# Fitting a nanobody to a Mesorhizobium fucosyltransferase domain

This site poses a problem of mixed chemistry. Built largely from loops, it sets nonpolar side chains beside acidic and basic ones, so a binder must cover greasy surface without stranding charges away from water. The target is a fucosyltransferase C-terminal domain-containing protein from an unclassified Mesorhizobium, and the binder is a 112-residue nanobody.

Target sequence: MPDWHIVFNSASLFGLPVDIEASPNRTIFAIGEPPTKAHRAFHEGQGKNTIVLTSDAELAARQNAGRRFVLAPPITRSWSVNKTYDQLLVSEVVDKPLRLSWITSNIALLKGHRYRLAFLERLREELDFDLFGRGFRLIGDKWNALAPYRYSIAFENTRADYYFTEKLMDCFVAETMPIYYGSPAITRFFPSDSMVLIDPEDKNVIQKIQEIINSDLWKERRGAIREAKRLVLEKYNTFAYLAGFIESVQDKPLPPEIIHIDSPEVDFGIDE

Starting nanobody: EVQLVESGGGLVQAGGSLRLSCVASGIDIDERIMAWYRQPPGNERDWVATIKDTKRYYADSVKGRFTVSRDNAKNTLYLQMNSLEPEDTATYYCWDFYIIIWGQGTLVTVSS

All structures and binding changes here are computed, not measured. Numbering runs sequentially along each chain and follows no antibody scheme. Each candidate is built on and compared with the template, the best design so far.

## K52I

In the binder's CDR2, K52 lies against target L98 and forms a salt bridge with target D130. Can isoleucine take its place?

Prediction: The mutation is very harmful, and no reliable pose emerges. Isoleucine is nonpolar and cannot pair with D130, which is the likely cost.

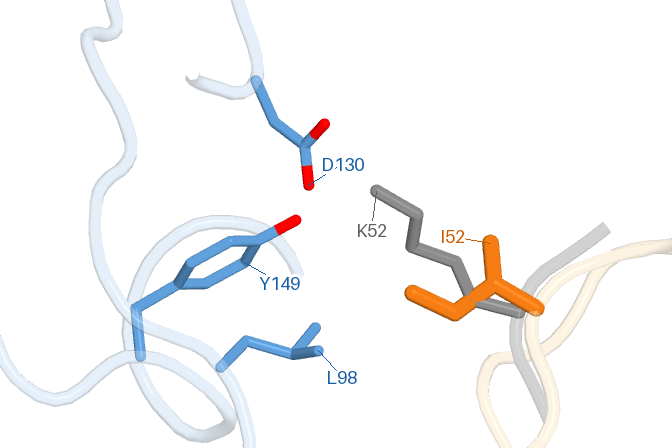
K52I laid onto the template's pose near L98, D130 and Y149, with the old side chain gray, the new one orange and target residues blue. Dashes in these pictures mark polar contacts in a single prediction; the text goes by what most predictions agree on, which may be fewer bonds.

## K52H

What if histidine inherits K52's position beside target L98 and D130?

Prediction: This candidate ranks far lower, with no dependable placement on the target. Shorter than lysine and mostly neutral, histidine is probably a poor partner for the aspartate.

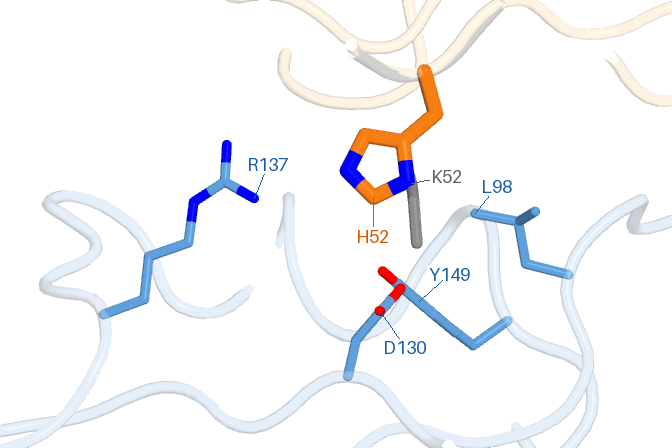
K52H overlaid on the template's pose, with target L98, D130, R137 and Y149.

## K52L/F97Y

Binder F97, in CDR3, touches target V94, P97, A147 and P148, and its backbone hydrogen-bonds to W143. What happens if it gains a hydroxyl while leucine replaces the salt-bridging K52?

Prediction: The pair is computed to be strongly unfavorable, and the pose is uncertain. Losing the lysine could be explanation enough, so F97Y cannot be judged separately. The starting design remains the template.

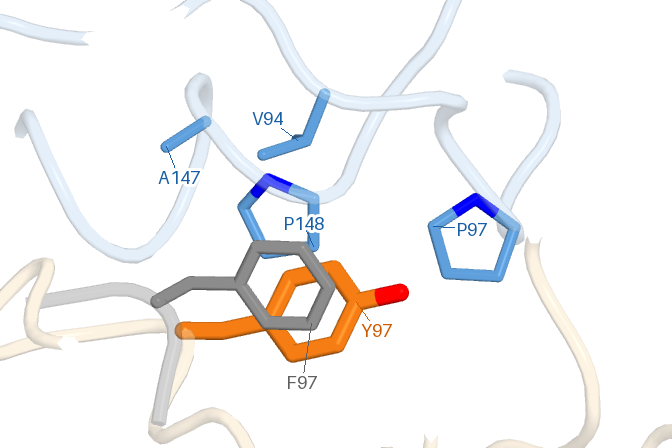
F97Y superimposed on the template's pose among target V94, P97, A147 and P148.

## M34I

Binder M34, in CDR1, has no consistent contact with the target. Does changing it to isoleucine matter?

Prediction: The candidate ranks better and becomes the template. I34 also stays off the target, but binder Y98 now meets target D141, binder I33 leaves target L98, and K52 sits near the similarly charged target R137. These shifts offer no clear explanation, though a branched side chain may subtly reposition the loop.

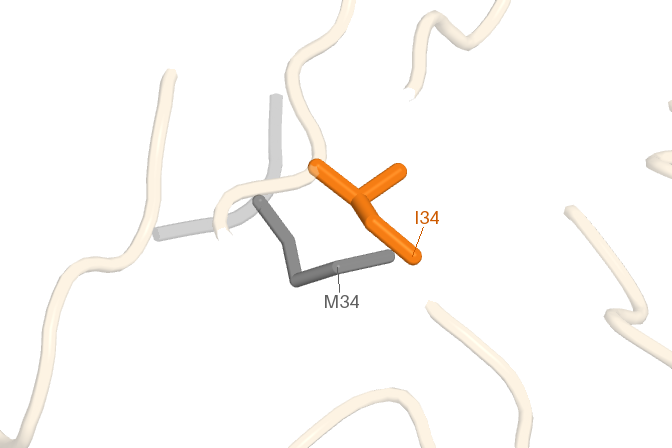
M34I, with no target residue close enough to be drawn.

## Y98T

In CDR3, binder Y98 rests on target D141 and hydrogen-bonds to it, while its backbone bonds to target K83. How does the smaller threonine fare?

Prediction: The mutation is harmless but brings no gain, so Y98 stays. T98 only grazes K83, W143 and N144. Binder I33 picks up target L98 and Y149, which may offset the loss.

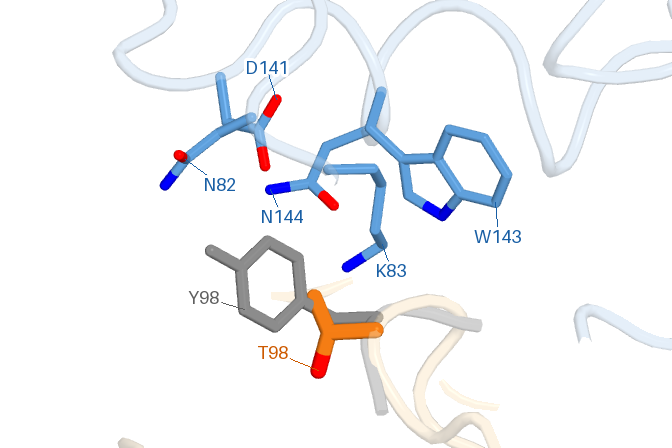
Y98T beside target N82, K83, D141, W143 and N144.

## D53W

Binder D53, in CDR2, forms a salt bridge with target R137. What comes of exchanging it for tryptophan?

Prediction: The exchange boosts binding, and W53 joins the template. Its ring lies against target D130, F132 and R137. Binder K52 nestles against D130 and I33 reaches L98 and Y149, although the backbone bond from binder W47 to target D95 disappears. A broad ring suits phenylalanine and the flat face of arginine, and this packing probably outweighs the lost ion pair.

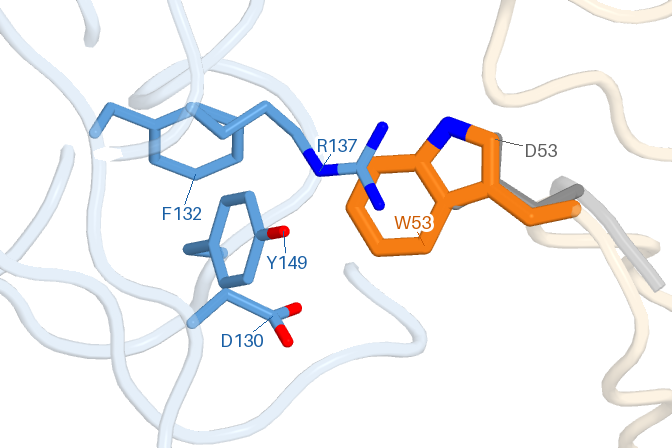
D53W with target D130, F132, R137 and Y149.

## R32K/F97P

Binder R32, in CDR1, only brushes target N144, whereas F97 spans target V94, P97, A147 and P148. What do lysine and proline do in these places?

Prediction: Together they diminish binding and are dropped. K32 makes no lasting contact. Binder P97 keeps the backbone bond to W143 and touches N144 and P148, but misses the rest of the nonpolar patch, while neighboring Y98 loses target K83. Reduced coverage is a plausible cause, though neither mutation is isolated.

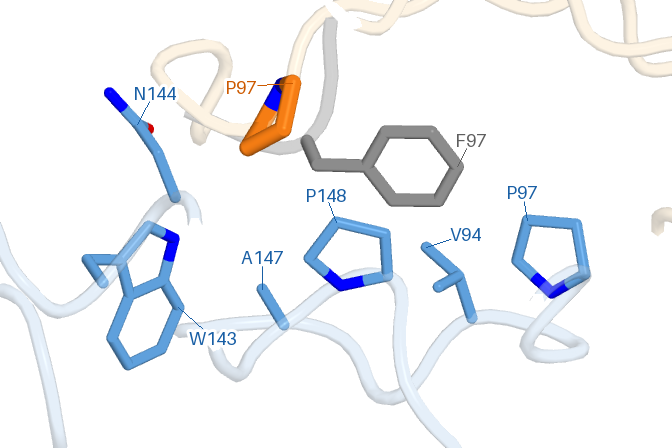
F97P amid target V94, P97, W143, N144, A147 and P148.

## Y98F

Binder Y98 now leans on target K83 and bonds to it through the backbone. What happens without its hydroxyl?

Prediction: The candidate ranks worse, and tyrosine is retained. F98 preserves the backbone bond but no longer packs against K83. The hydroxyl may help seat the ring in these polar surroundings.

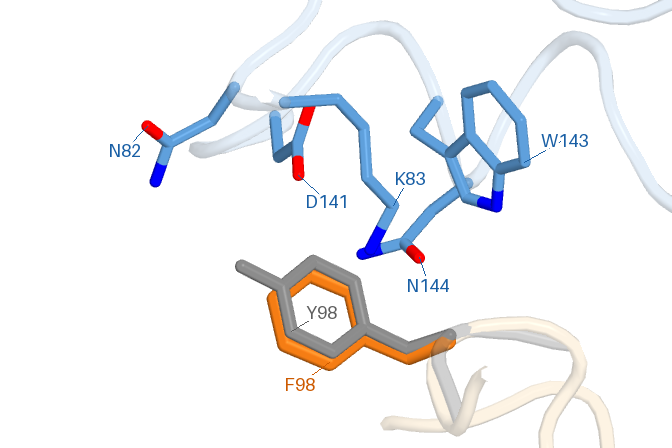
Y98F near target N82, K83, D141, W143 and N144.

## R32H/W95Y

Binder R32 sits at the edge of target N144, and W95, in CDR3, now scarcely reaches target V94. How do histidine and tyrosine compare?

Prediction: The pair is helpful, and both mutations are carried forward. H32 has no regular partner, while Y95 settles against V94. Binder W47 regains its backbone bond to D95, Y98 shifts its packing from K83 to N144, and I100 meets W143, although I33 loses L98 and Y149. The smaller ring may let CDR3 sit better, but the credit cannot be divided.

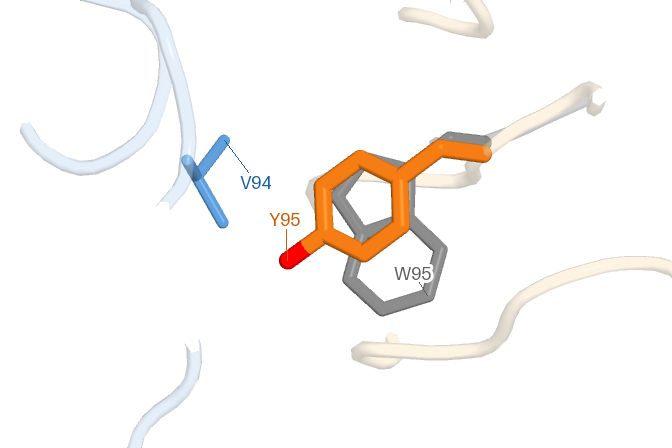
W95Y next to target V94.

## K52R/Y57P

Binder K52 packs against target L98 and D130 and pairs with the aspartate's charge, while Y57, also in CDR2, touches L98. What follows from arginine at 52 and proline at 57?

Prediction: This combination ranks lower and is set aside. R52 keeps the salt bridge and the L98 contact but loses the close fit against D130, and P57 hardly reaches L98. Either loss, or proline's constraint on the backbone, could be responsible.

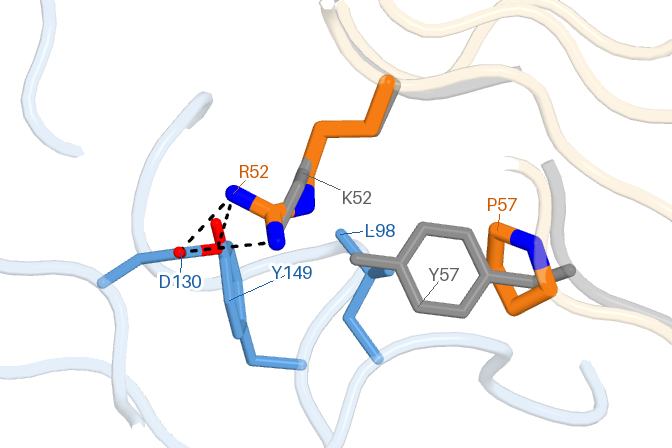
K52R/Y57P with target L98, D130 and Y149.

## T50R/I100Y

Binder T50, in CDR2, rests on target P97, and I100, in CDR3, touches target K83 and W143. What is the effect of enlarging both?

Prediction: Binding is sharply diminished, with no trustworthy pose, so the template stands. A long, charged arginine may crowd the nonpolar contact with P97, or tyrosine may not fit at 100.

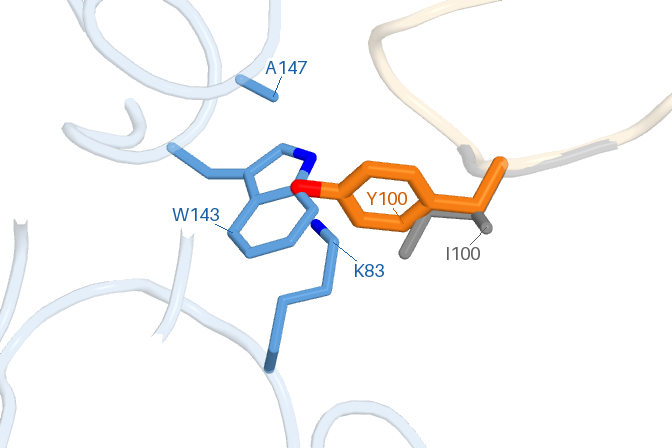
I100Y laid onto the template's pose near target K83, W143 and A147.

## Y98T, with W53, H32 and Y95 present

Binder Y98 now packs against target N144, with its backbone still bonded to K83. How does threonine fare in this setting?

Prediction: Here it is unfavorable and is not kept. T98 retains both contacts and adds a hydrogen bond to N144, but binder framework residue R45 loses its salt bridge with target E92. That distant loss may be the cost. A mutation that is neutral in one template need not be neutral in another.

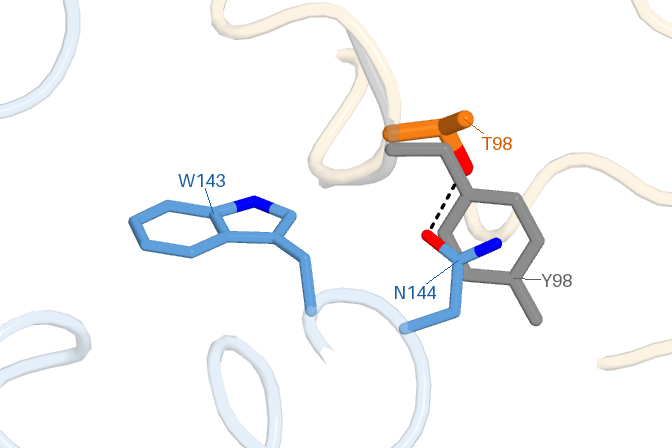
Y98T alongside target W143 and N144.

## K52I, with W53 present

Binder K52 still touches target L98 and pairs with D130, but now has a tryptophan beside it. Does that change how isoleucine performs?

Prediction: The candidate ranks far worse, and lysine stays. I52 keeps L98 but loses D130 entirely, and the contacts of binder I33 with P148 and R45 with E92 also go. This suggests that nonpolar packing cannot replace the charge pair.

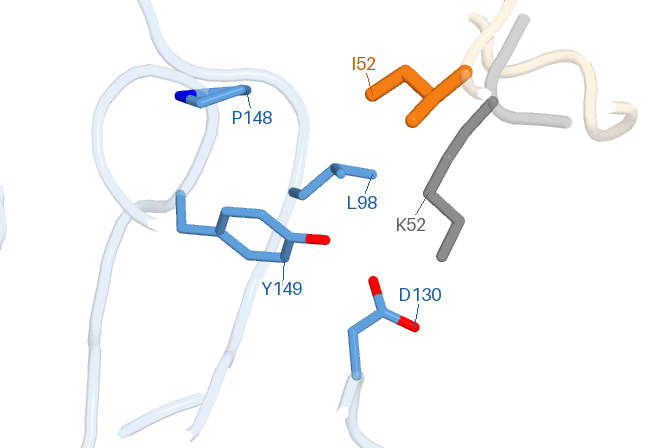
K52I among target L98, D130, P148 and Y149.

## Y57M/I99S

Binder Y57 lies against target L98, while I99, in CDR3, has no stable target contact. What do methionine and serine bring?

Prediction: The candidate ranks higher and becomes the template. M57 still touches L98, and S99 remains off the target, so the contacts do not explain the gain. Flexible methionine may fit the leucine better, or serine may suit a position outside the interface.

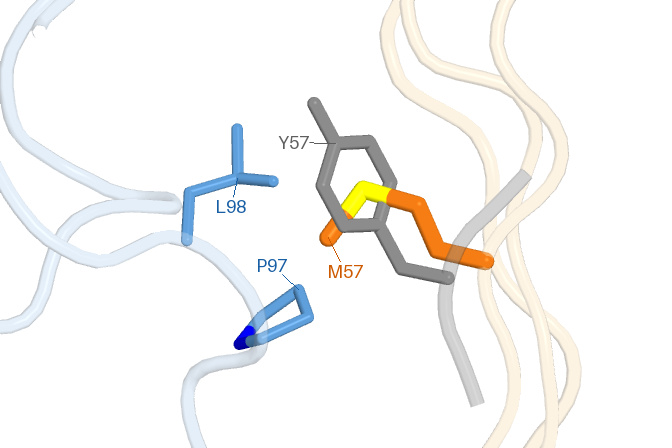
Y57M with target P97 and L98.

## F97I/Y98F

Binder F97 covers target V94, P97, A147 and P148, and Y98 touches N144. How does the design respond to isoleucine and phenylalanine here?

Prediction: The pair is very harmful and is discarded. Both backbone hydrogen bonds survive and F98 still meets N144, but I97 misses V94. Binder I100 gains target S91, while K52 loses its packing on D130 and W53 loses F132. Y98F alone is unfavorable in an earlier template, and a smaller side chain at 97 may add to the damage.

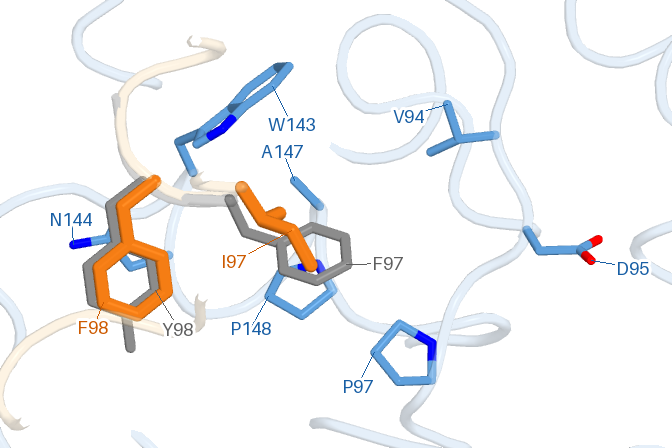
F97I/Y98F against target V94, D95, P97, W143, N144, A147 and P148.

## Y95G

Binder Y95 packs against target V94. What happens when its side chain is removed?

Prediction: Glycine is strongly unfavorable and leaves no convincing pose, so tyrosine stays. Removing the ring probably uncovers V94 and may loosen the base of CDR3.

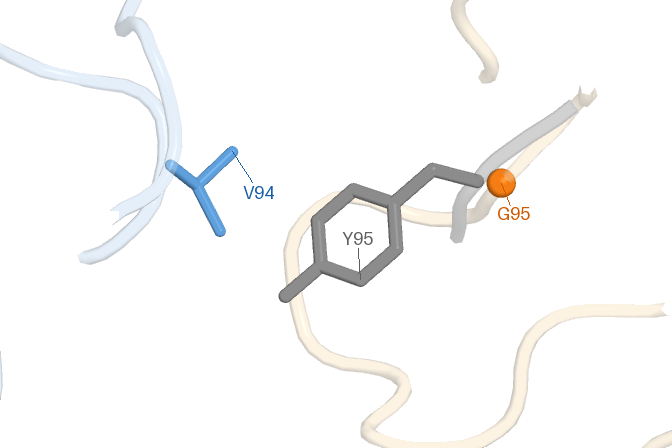
Y95G overlaid on the template's pose beside target V94.

## Y98R

Binder Y98 touches target N144 and bonds to K83 through its backbone. Can arginine do the same job?

Prediction: The mutation diminishes binding, leaving the template unchanged. R98 preserves both contacts, so they do not account for the decline. A positive charge near K83 is one possible drawback.

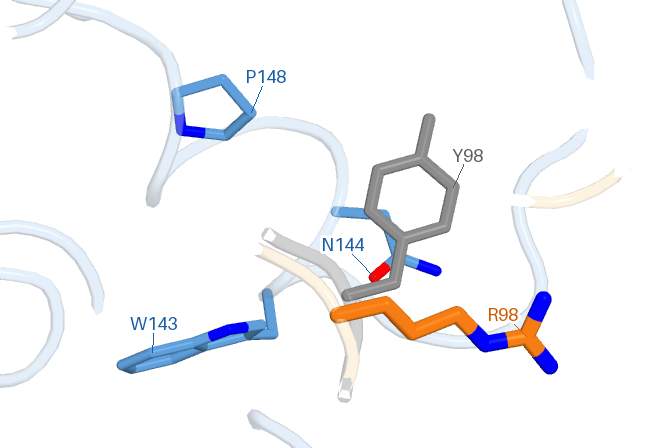
Y98R near target W143, N144 and P148.

## The resulting design

The best design carries R32H/M34I/D53W/Y57M/W95Y/I99S. It ranks far higher than the start, and its interface is predicted with confidence.

Final nanobody: EVQLVESGGGLVQAGGSLRLSCVASGIDIDEHIIAWYRQPPGNERDWVATIKWTKRMYADSVKGRFTVSRDNAKNTLYLQMNSLEPEDTATYYCYDFYSIIWGQGTLVTVSS

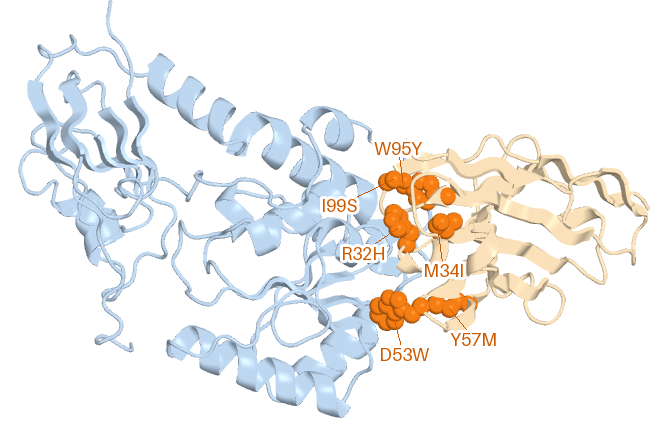
The whole final complex, with the target pale blue, the binder pale orange and side chains that differ from the start as orange spheres.

## What does this target want from a binder?

The predictions favor nonpolar coverage supported by well-placed charges. In CDR2, they favor lysine at 52 to pair with target D130, tryptophan at 53 across D130, F132 and R137, and a side chain such as methionine at 57 that reaches L98.

In CDR3, the preferred arrangement has aromatic rings at 95 and 97, with Y95 on target V94 and F97 across V94, P97, A147 and P148. The backbones of 97 and 98 bond to target W143 and K83, and no replacement tried at 98 outranks tyrosine. Binder Y37, W47 and T50 cover the target's V94 to P97 stretch, and R45 pairs with E92, though none of these is varied alone.

The predictions argue most clearly against an uncharged residue at 52 or glycine at 95. Shrinking 97 and enlarging 50 and 100 also fare poorly, but only paired mutations support those warnings.